# Tuning a nanobody against copper resistance protein C

The target is bacterial copper resistance protein C.

Target sequence: MLLNRTSFVTLFAAGMLVSALAQAHPKLVSSTPAEGSEGAAPAKIELHFSENLVTQFSGAKLVMTAMPGMEHSPMAVKAAVSGGGDPKTMVITPASPLTAGTYKVDWRAVSSDTHPITGSVTFKVK

Starting nanobody, numbered sequentially along the chain: QVQLVESGGGVVQTGDSLMLSCTVSGHISSDAVLGWFRQTPRKQREFVAAITNSGRYAIYGNSVKGRFTVSRDNAKNMVYLRMNSLKPEDTAVYFCAVLENPYLNPYDPNEYDYWGQGTQVTVSS

Co-folded model of the target and the binder:
Amino acid sequence: MLLNRTSFVTLFAAGMLVSALAQAHPKLVSSTPAEGSEGAAPAKIELHFSENLVTQFSGAKLVMTAMPGMEHSPMAVKAAVSGGGDPKTMVITPASPLTAGTYKVDWRAVSSDTHPITGSVTFKVK
Amino acid sequence: QVQLVESGGGVVQTGDSLMLSCTVSGHISSDAVLGWFRQTPRKQREFVAAITNSGRYAIYGNSVKGRFTVSRDNAKNMVYLRMNSLKPEDTAVYFCAVLENPYLNPYDPNEYDYWGQGTQVTVSS
């Protein structure tokens, strides 16, 4: 008569580990414009992070560091910061169209562990 | 209109603990930040701590991290700053403040919309 073999597929230890990793410090995953890129003036700048951000403690500044043919000290560029609908995304919208030059976004990201991480993205506008 | 009133300041010894209270009256945005700053004569206001209006997340200045704790009691409309292991360098006027716009910089006192009148903390050696 028959011998039963039953395979259990046991899910589940992975869920706990993923949750622990999701509490790691936020890292910048990508941006548009990309780091080191050169192109047309963007209407908005997007920063995509590895973790959900605490909006109230996260932010960015936009500065211009060079005009064509002339580097200069960082000069503040008026811009608004907002969320991107996705809690991992920060959007920077310049108040006026960007002129040709080199720009830097200085950002601060805070996730649920409340440890601030900072960094920057540099791009050129032709 | 938003009003903030700090209380709980006083004179204490090095190593003591002290708790400051801030009564928040009026309506503030659910996305607002409540901050604590301190100021000594001839210096700019220094960031001490901030907490989200929900009370869920808090941040601290480097000089107070590990010693101070900010907390929020929405039912009582209170924000607290518990200060442990006080040092003479903590001597200052402490201010409670509200930042309504969640996209502004909570570390920057110039971004805050409403301020209390302050309470003096003096730490003797």

All structures and binding outcomes here are computed predictions, not measurements.

## Round 1

Problem: What does A50Y+Y57N+I59N do to binding?

Solution: It greatly weakens predicted binding, so the starting design remains the reference, the best design so far. In its CDR2 loop, Tyr57 lies against target Val54, Phe57, Ser112 and Thr114. Binder Ile59 also meets target Phe57, which binder Ala50 only grazes. The variant cannot be placed reliably, and no single mutation can be blamed.

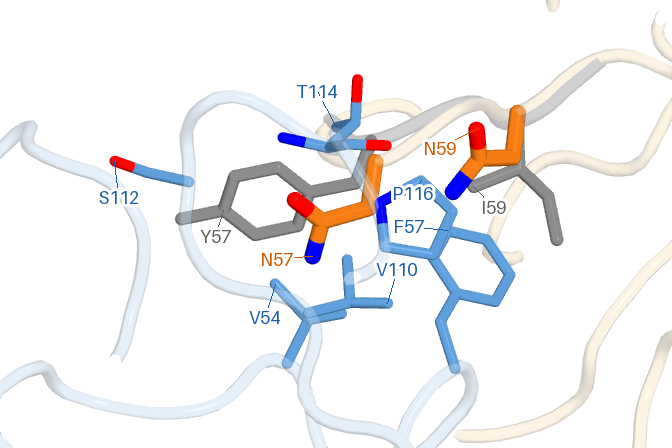
Y57N+I59N overlaid on the reference pose near target Val54, Phe57 and Thr114, with old side chains gray, new ones orange and target residues blue. Here and below, any dashes link polar atoms that lie close in one sampled model; only those that persist from model to model count as bonds in the text.

## Round 2

Problem: How does the I59L variant bind compared with the reference?

Solution: It is predicted to bind about as well, and the reference stays. Leucine rests against target Phe57 as isoleucine does, suggesting that either branched hydrophobic shape suits this ring.

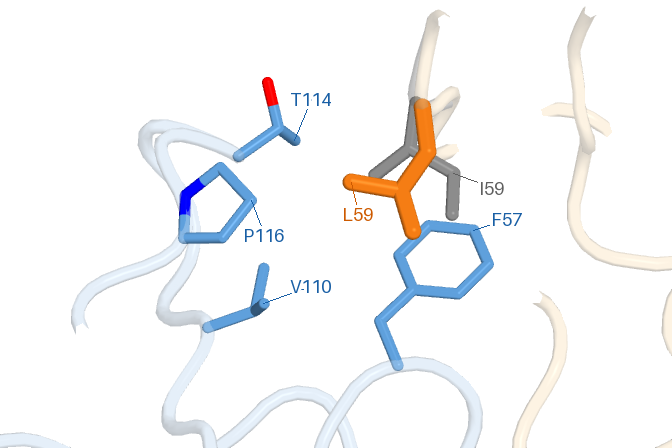
I59L beside target Phe57, Val110, Thr114 and Pro116.

## Round 3

Problem: Does D31G+Y57I+P106L leave binding intact?

Solution: No, it severely impairs predicted binding and is discarded. In the reference, Asp31 hydrogen-bonds through its backbone to target Gln56, while binder Tyr57 and Pro106 both touch target Phe57. The variant has no dependable pose, so contacts cannot show which mutation matters.

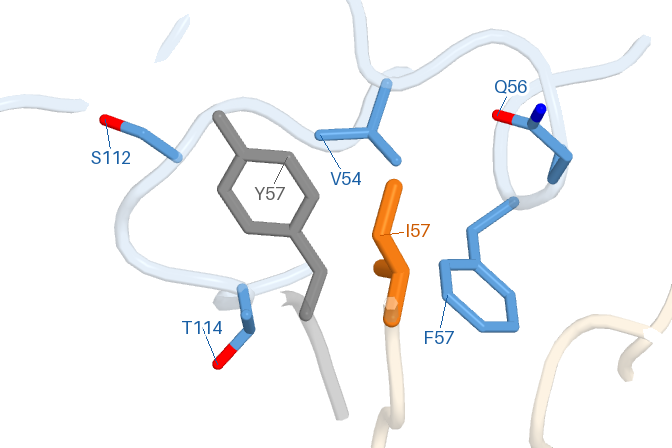
Y57I near target Val54, Phe57, Ser112 and Thr114.

## Round 4

Problem: In the model, does Y103L tighten or loosen the complex?

Solution: It loosens the modelled complex greatly and is dropped. Tyr103, in the binder's CDR3, spans target Thr55, Val81 and Ser82. Leucine reaches only Val81, and binder Asp31 loses its backbone hydrogen bond to target Gln56. A broad aromatic ring probably bridges the target's loop and strand better than a smaller aliphatic group.

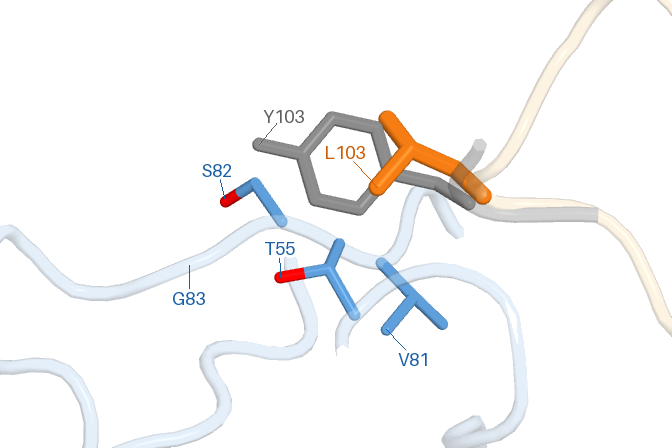
Y103L beside target Thr55, Val81, Ser82 and Gly83.

## Round 5

Problem: How does Y103W+N105Y+P106S fare against the reference?

Solution: It fares better in the prediction and becomes the reference. Binder Trp103 keeps tyrosine's partners, adds target Leu53, Ser58, Gly83 and Met90, and makes a backbone-to-backbone hydrogen bond with target Thr55. Binder Tyr105 lies against target Arg108, which asparagine only skimmed, and binder Ser106 still meets target Phe57.

Elsewhere in the binder, Leu104 gains a backbone hydrogen bond to target Arg108, Ala50 settles against target Phe57, Pro102 shifts from target Gln56 to Thr55, and Asp31 loses its bond to Gln56. This round alone cannot apportion the credit.

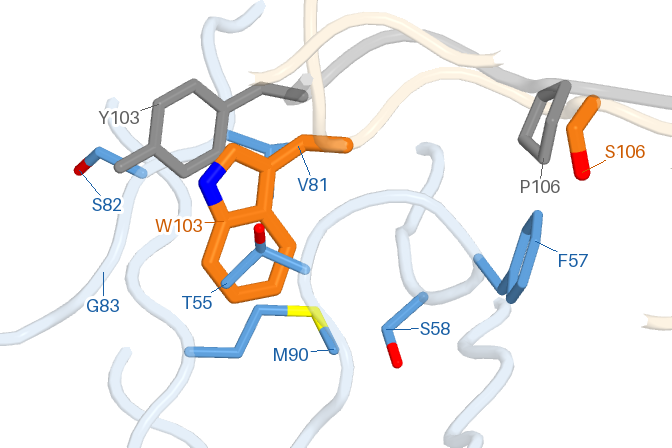
Y103W+P106S among target Thr55, Phe57, Val81 and Met90.

## Round 6

Problem: If I introduce A32L+W103D+S106A, does binding go down?

Solution: Yes, predicted binding drops sharply, and the reference stays. In it, Ala32 grazes target Gln56, Ser106 touches target Phe57, and Trp103 covers the patch around target Val81 and Met90. No trustworthy pose emerges for the variant. A small, charged aspartate plausibly suits that patch poorly, though its effect is not isolated.

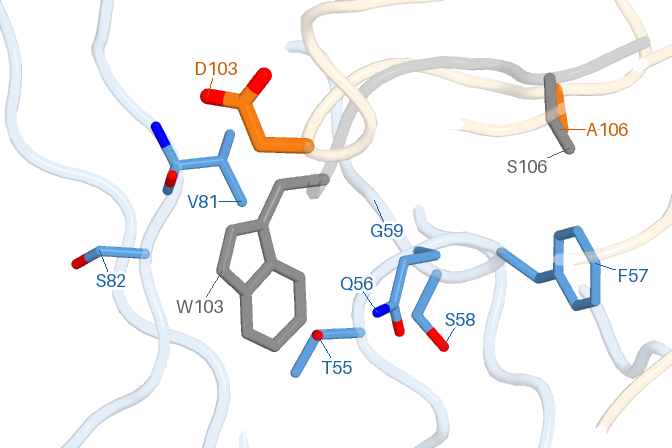
W103D+S106A near target Thr55, Phe57 and Val81.

## Round 7

Problem: What does Y105G do to binding?

Solution: It weakens predicted binding and is not kept. Glycine hardly reaches target Arg108, binder Leu104 loses its backbone bond to that residue, and binder Ala50 loses its packing against target Phe57. The tyrosine ring probably offers a favorable surface for arginine's flat, positively charged group.

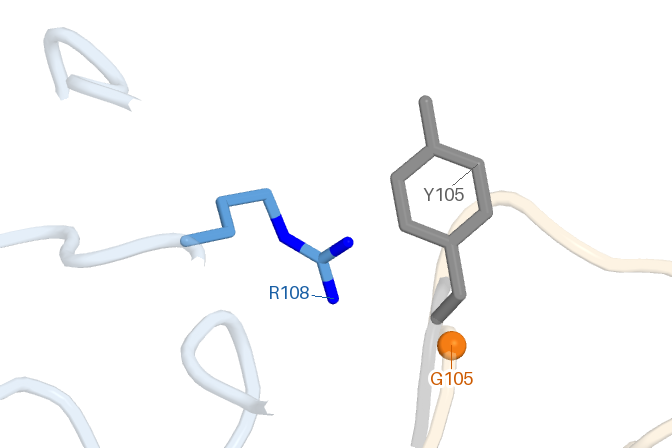
Y105G beside target Arg108.

## Round 8

Problem: How does the W103Y variant bind compared with the reference?

Solution: It is expected to bind much as the reference does, so Trp103 stays. Tyrosine gives up target Leu53 and Ser58, but keeps the other partners and the backbone bond with Thr55, and adds a hydrogen bond to the backbone of target Gly83. Either ring seems to serve, so tryptophan's extra size probably does not explain the gain in round 5.

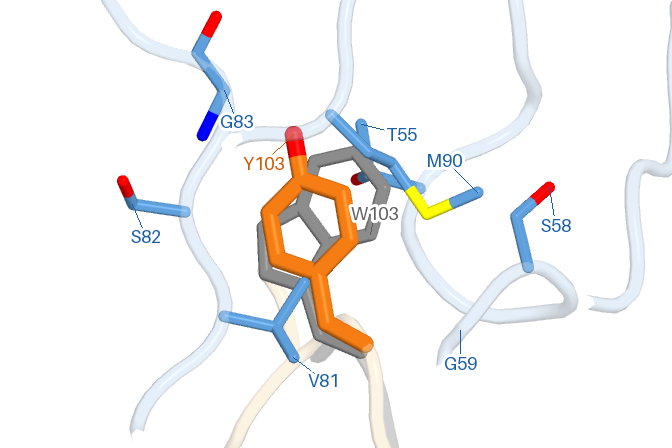
W103Y among target Thr55, Val81, Gly83 and Met90.

## Round 9

Problem: Does D31S+L104Y+Y105Q leave binding intact?

Solution: No, it impairs computed binding and is set aside. Binder position 31 still only brushes target Gln56, and position 104 retains its backbone bond to target Arg108. Binder Gln105, however, leans on target Lys61 instead of Arg108. Losing the ring is a plausible cause, but the other mutations may contribute.

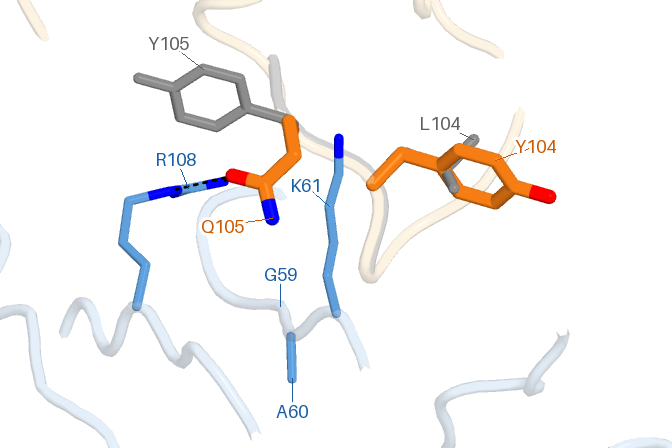
L104Y+Y105Q near target Lys61 and Arg108.

## Round 10

Problem: In the model, does T52I+L104Y+Y105P tighten or loosen the complex?

Solution: It loosens the modelled complex greatly, leaving the reference unchanged. There, binder Thr52 sits against target Gln56 and Phe57, and binder Leu104 and Tyr105 engage target Arg108. Proline removes the aromatic ring and constrains the backbone, while isoleucine adds bulk at 52. Without a reliable pose, the cause remains uncertain.

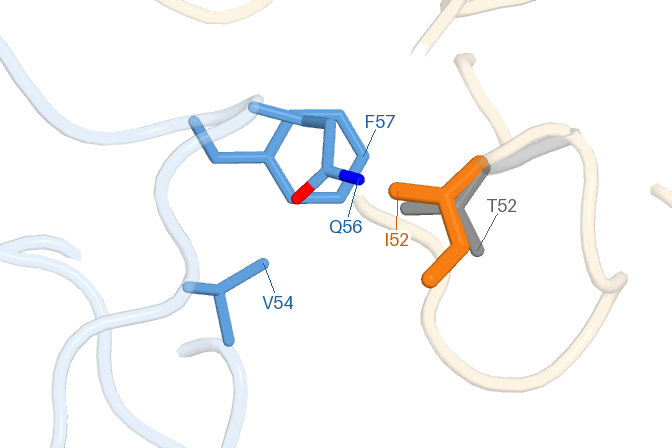
T52I overlaid on the reference pose beside target Val54, Gln56 and Phe57.

## Round 11

Problem: How does Y105N fare against the reference?

Solution: It fares worse in the prediction, so Tyr105 stays. Asparagine hydrogen-bonds to target Arg108, and binder Pro102 regains target Gln56. However, binder Leu104 loses its backbone bond to Arg108, and binder Trp103 loses both target Leu53 and its bond with Thr55. The ring at 105 appears to help seat the surrounding loop, which the new hydrogen bond does not achieve.

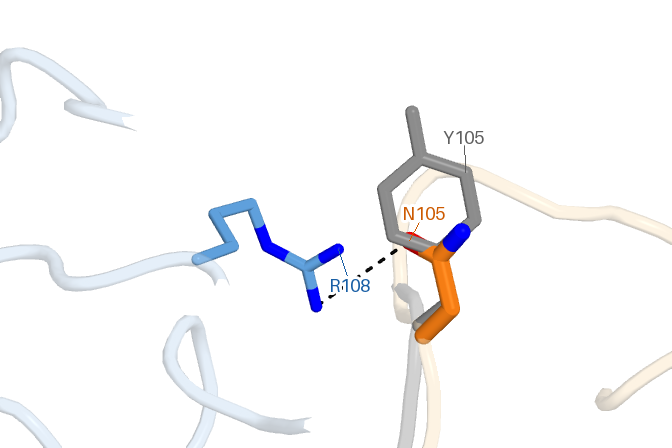
Y105N beside target Arg108.

## Round 12

Problem: If I introduce S106P, does binding go down?

Solution: No, predicted binding rises greatly, and this variant becomes the reference. The restored proline touches target Phe57 just as serine does, and binder Ala50 even loses its packing there, so the contacts do not explain the gain. Proline may stiffen CDR3 in a useful shape or offer the phenyl ring a better nonpolar surface.

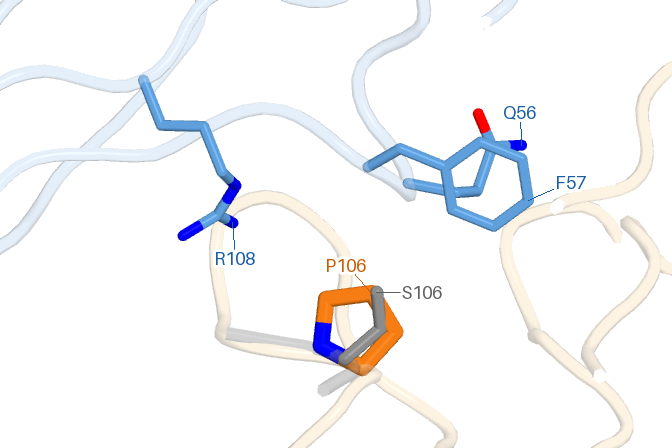
S106P near target Gln56, Phe57 and Arg108.

## Round 13

Problem: What does I51V do to binding?

Solution: Nothing notable; predicted binding holds steady, and the reference stays. Binder Ile51 only skims target Phe57 and valine makes no consistent contact, so there seems little to lose.

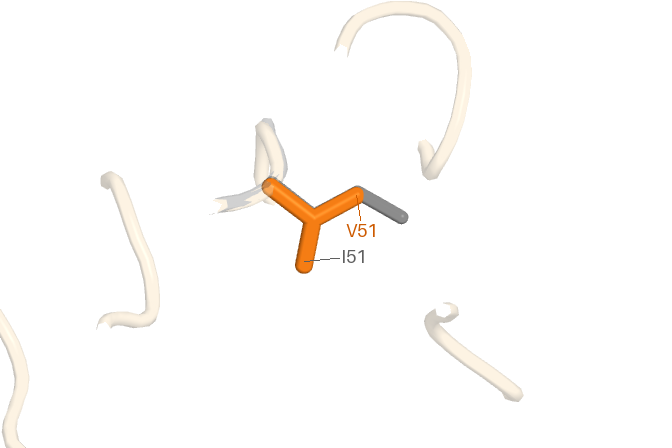
I51V, with no target residue close enough to draw.

## Round 14

Problem: How does the Y57V variant bind compared with the reference?

Solution: It is predicted to bind more weakly and is not adopted. Binder Tyr57 covers target Val54, Ser112 and Thr114. Valine keeps Val54 and, along with binder Ala50, picks up target Phe57, but loses Ser112 and Thr114. Tyrosine's reach across both target loops probably matters more.

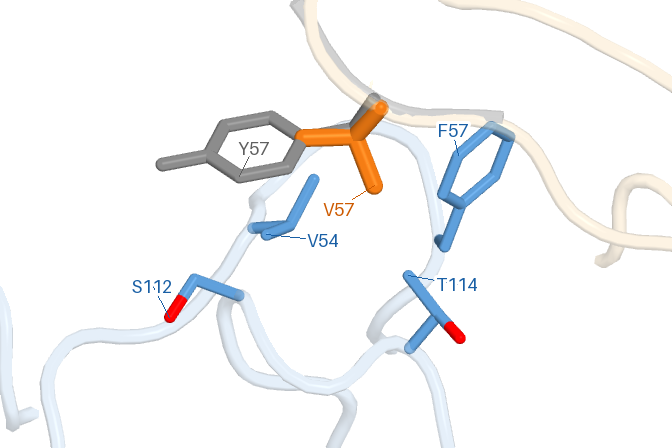
Y57V among target Val54, Phe57, Ser112 and Thr114.

## Round 15

Problem: Does S30K leave binding intact?

Solution: Yes, predicted binding is essentially untouched, and the reference stands. Serine and lysine alike only brush target Gln56, suggesting that this CDR1 position is peripheral.

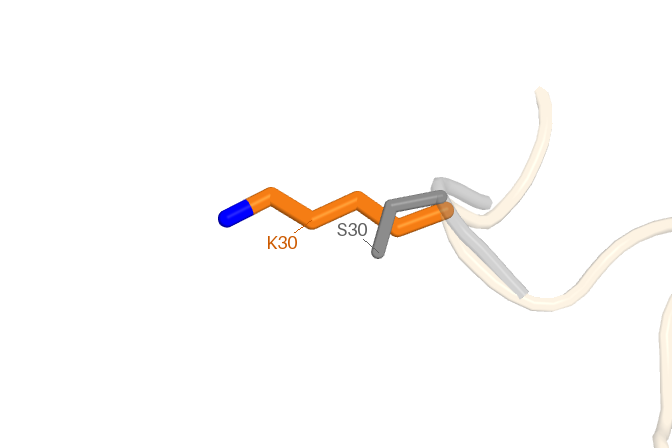
S30K, with no target residue close enough to draw.

## The final design

The best design is the round 12 variant: QVQLVESGGGVVQTGDSLMLSCTVSGHISSDAVLGWFRQTPRKQREFVAAITNSGRYAIYGNSVKGRFTVSRDNAKNMVYLRMNSLKPEDTAVYFCAVLENPWLYPYDPNEYDYWGQGTQVTVSS

It differs from the start by Y103W+N105Y, with Pro106 restored. It is predicted to bind far better than the start, and its interface is modelled with confidence.

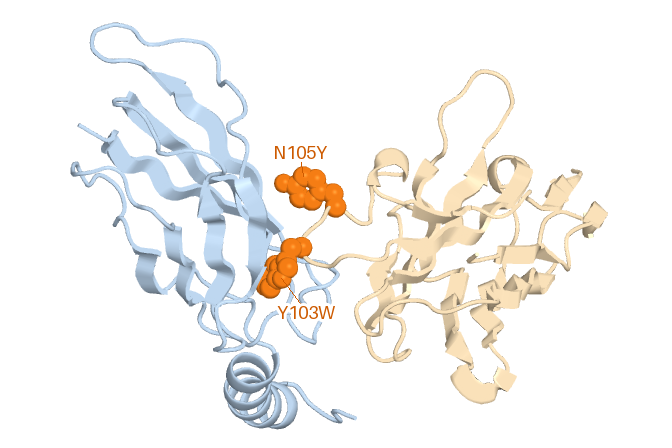
The final complex, with the target pale blue, the binder pale orange and side chains that differ from the start as orange spheres.

## What this target wants

The predictions favor a binder whose CDR3 presents two aromatic rings and a proline. Position 103 takes tryptophan or tyrosine to span target Thr55, Val81 and Met90. Tyrosine at 105 lies against target Arg108 and seems to support the backbone hydrogen bond from binder Leu104. Proline at 106 meets target Phe57 and is strongly preferred to serine.

In CDR2, the predictions favor Tyr57, which reaches target Ser112 and Thr114, and accept isoleucine or leucine at 59. Binder Val33 and Thr52 rest against target Gln56 and Phe57, though neither is tested alone, while binder positions 30 and 51 tolerate the mutations tried.

The predictions argue against replacing the rings at binder positions 57, 103 and 105 with smaller, nonaromatic side chains, even ones that gain a contact or hydrogen bond of their own.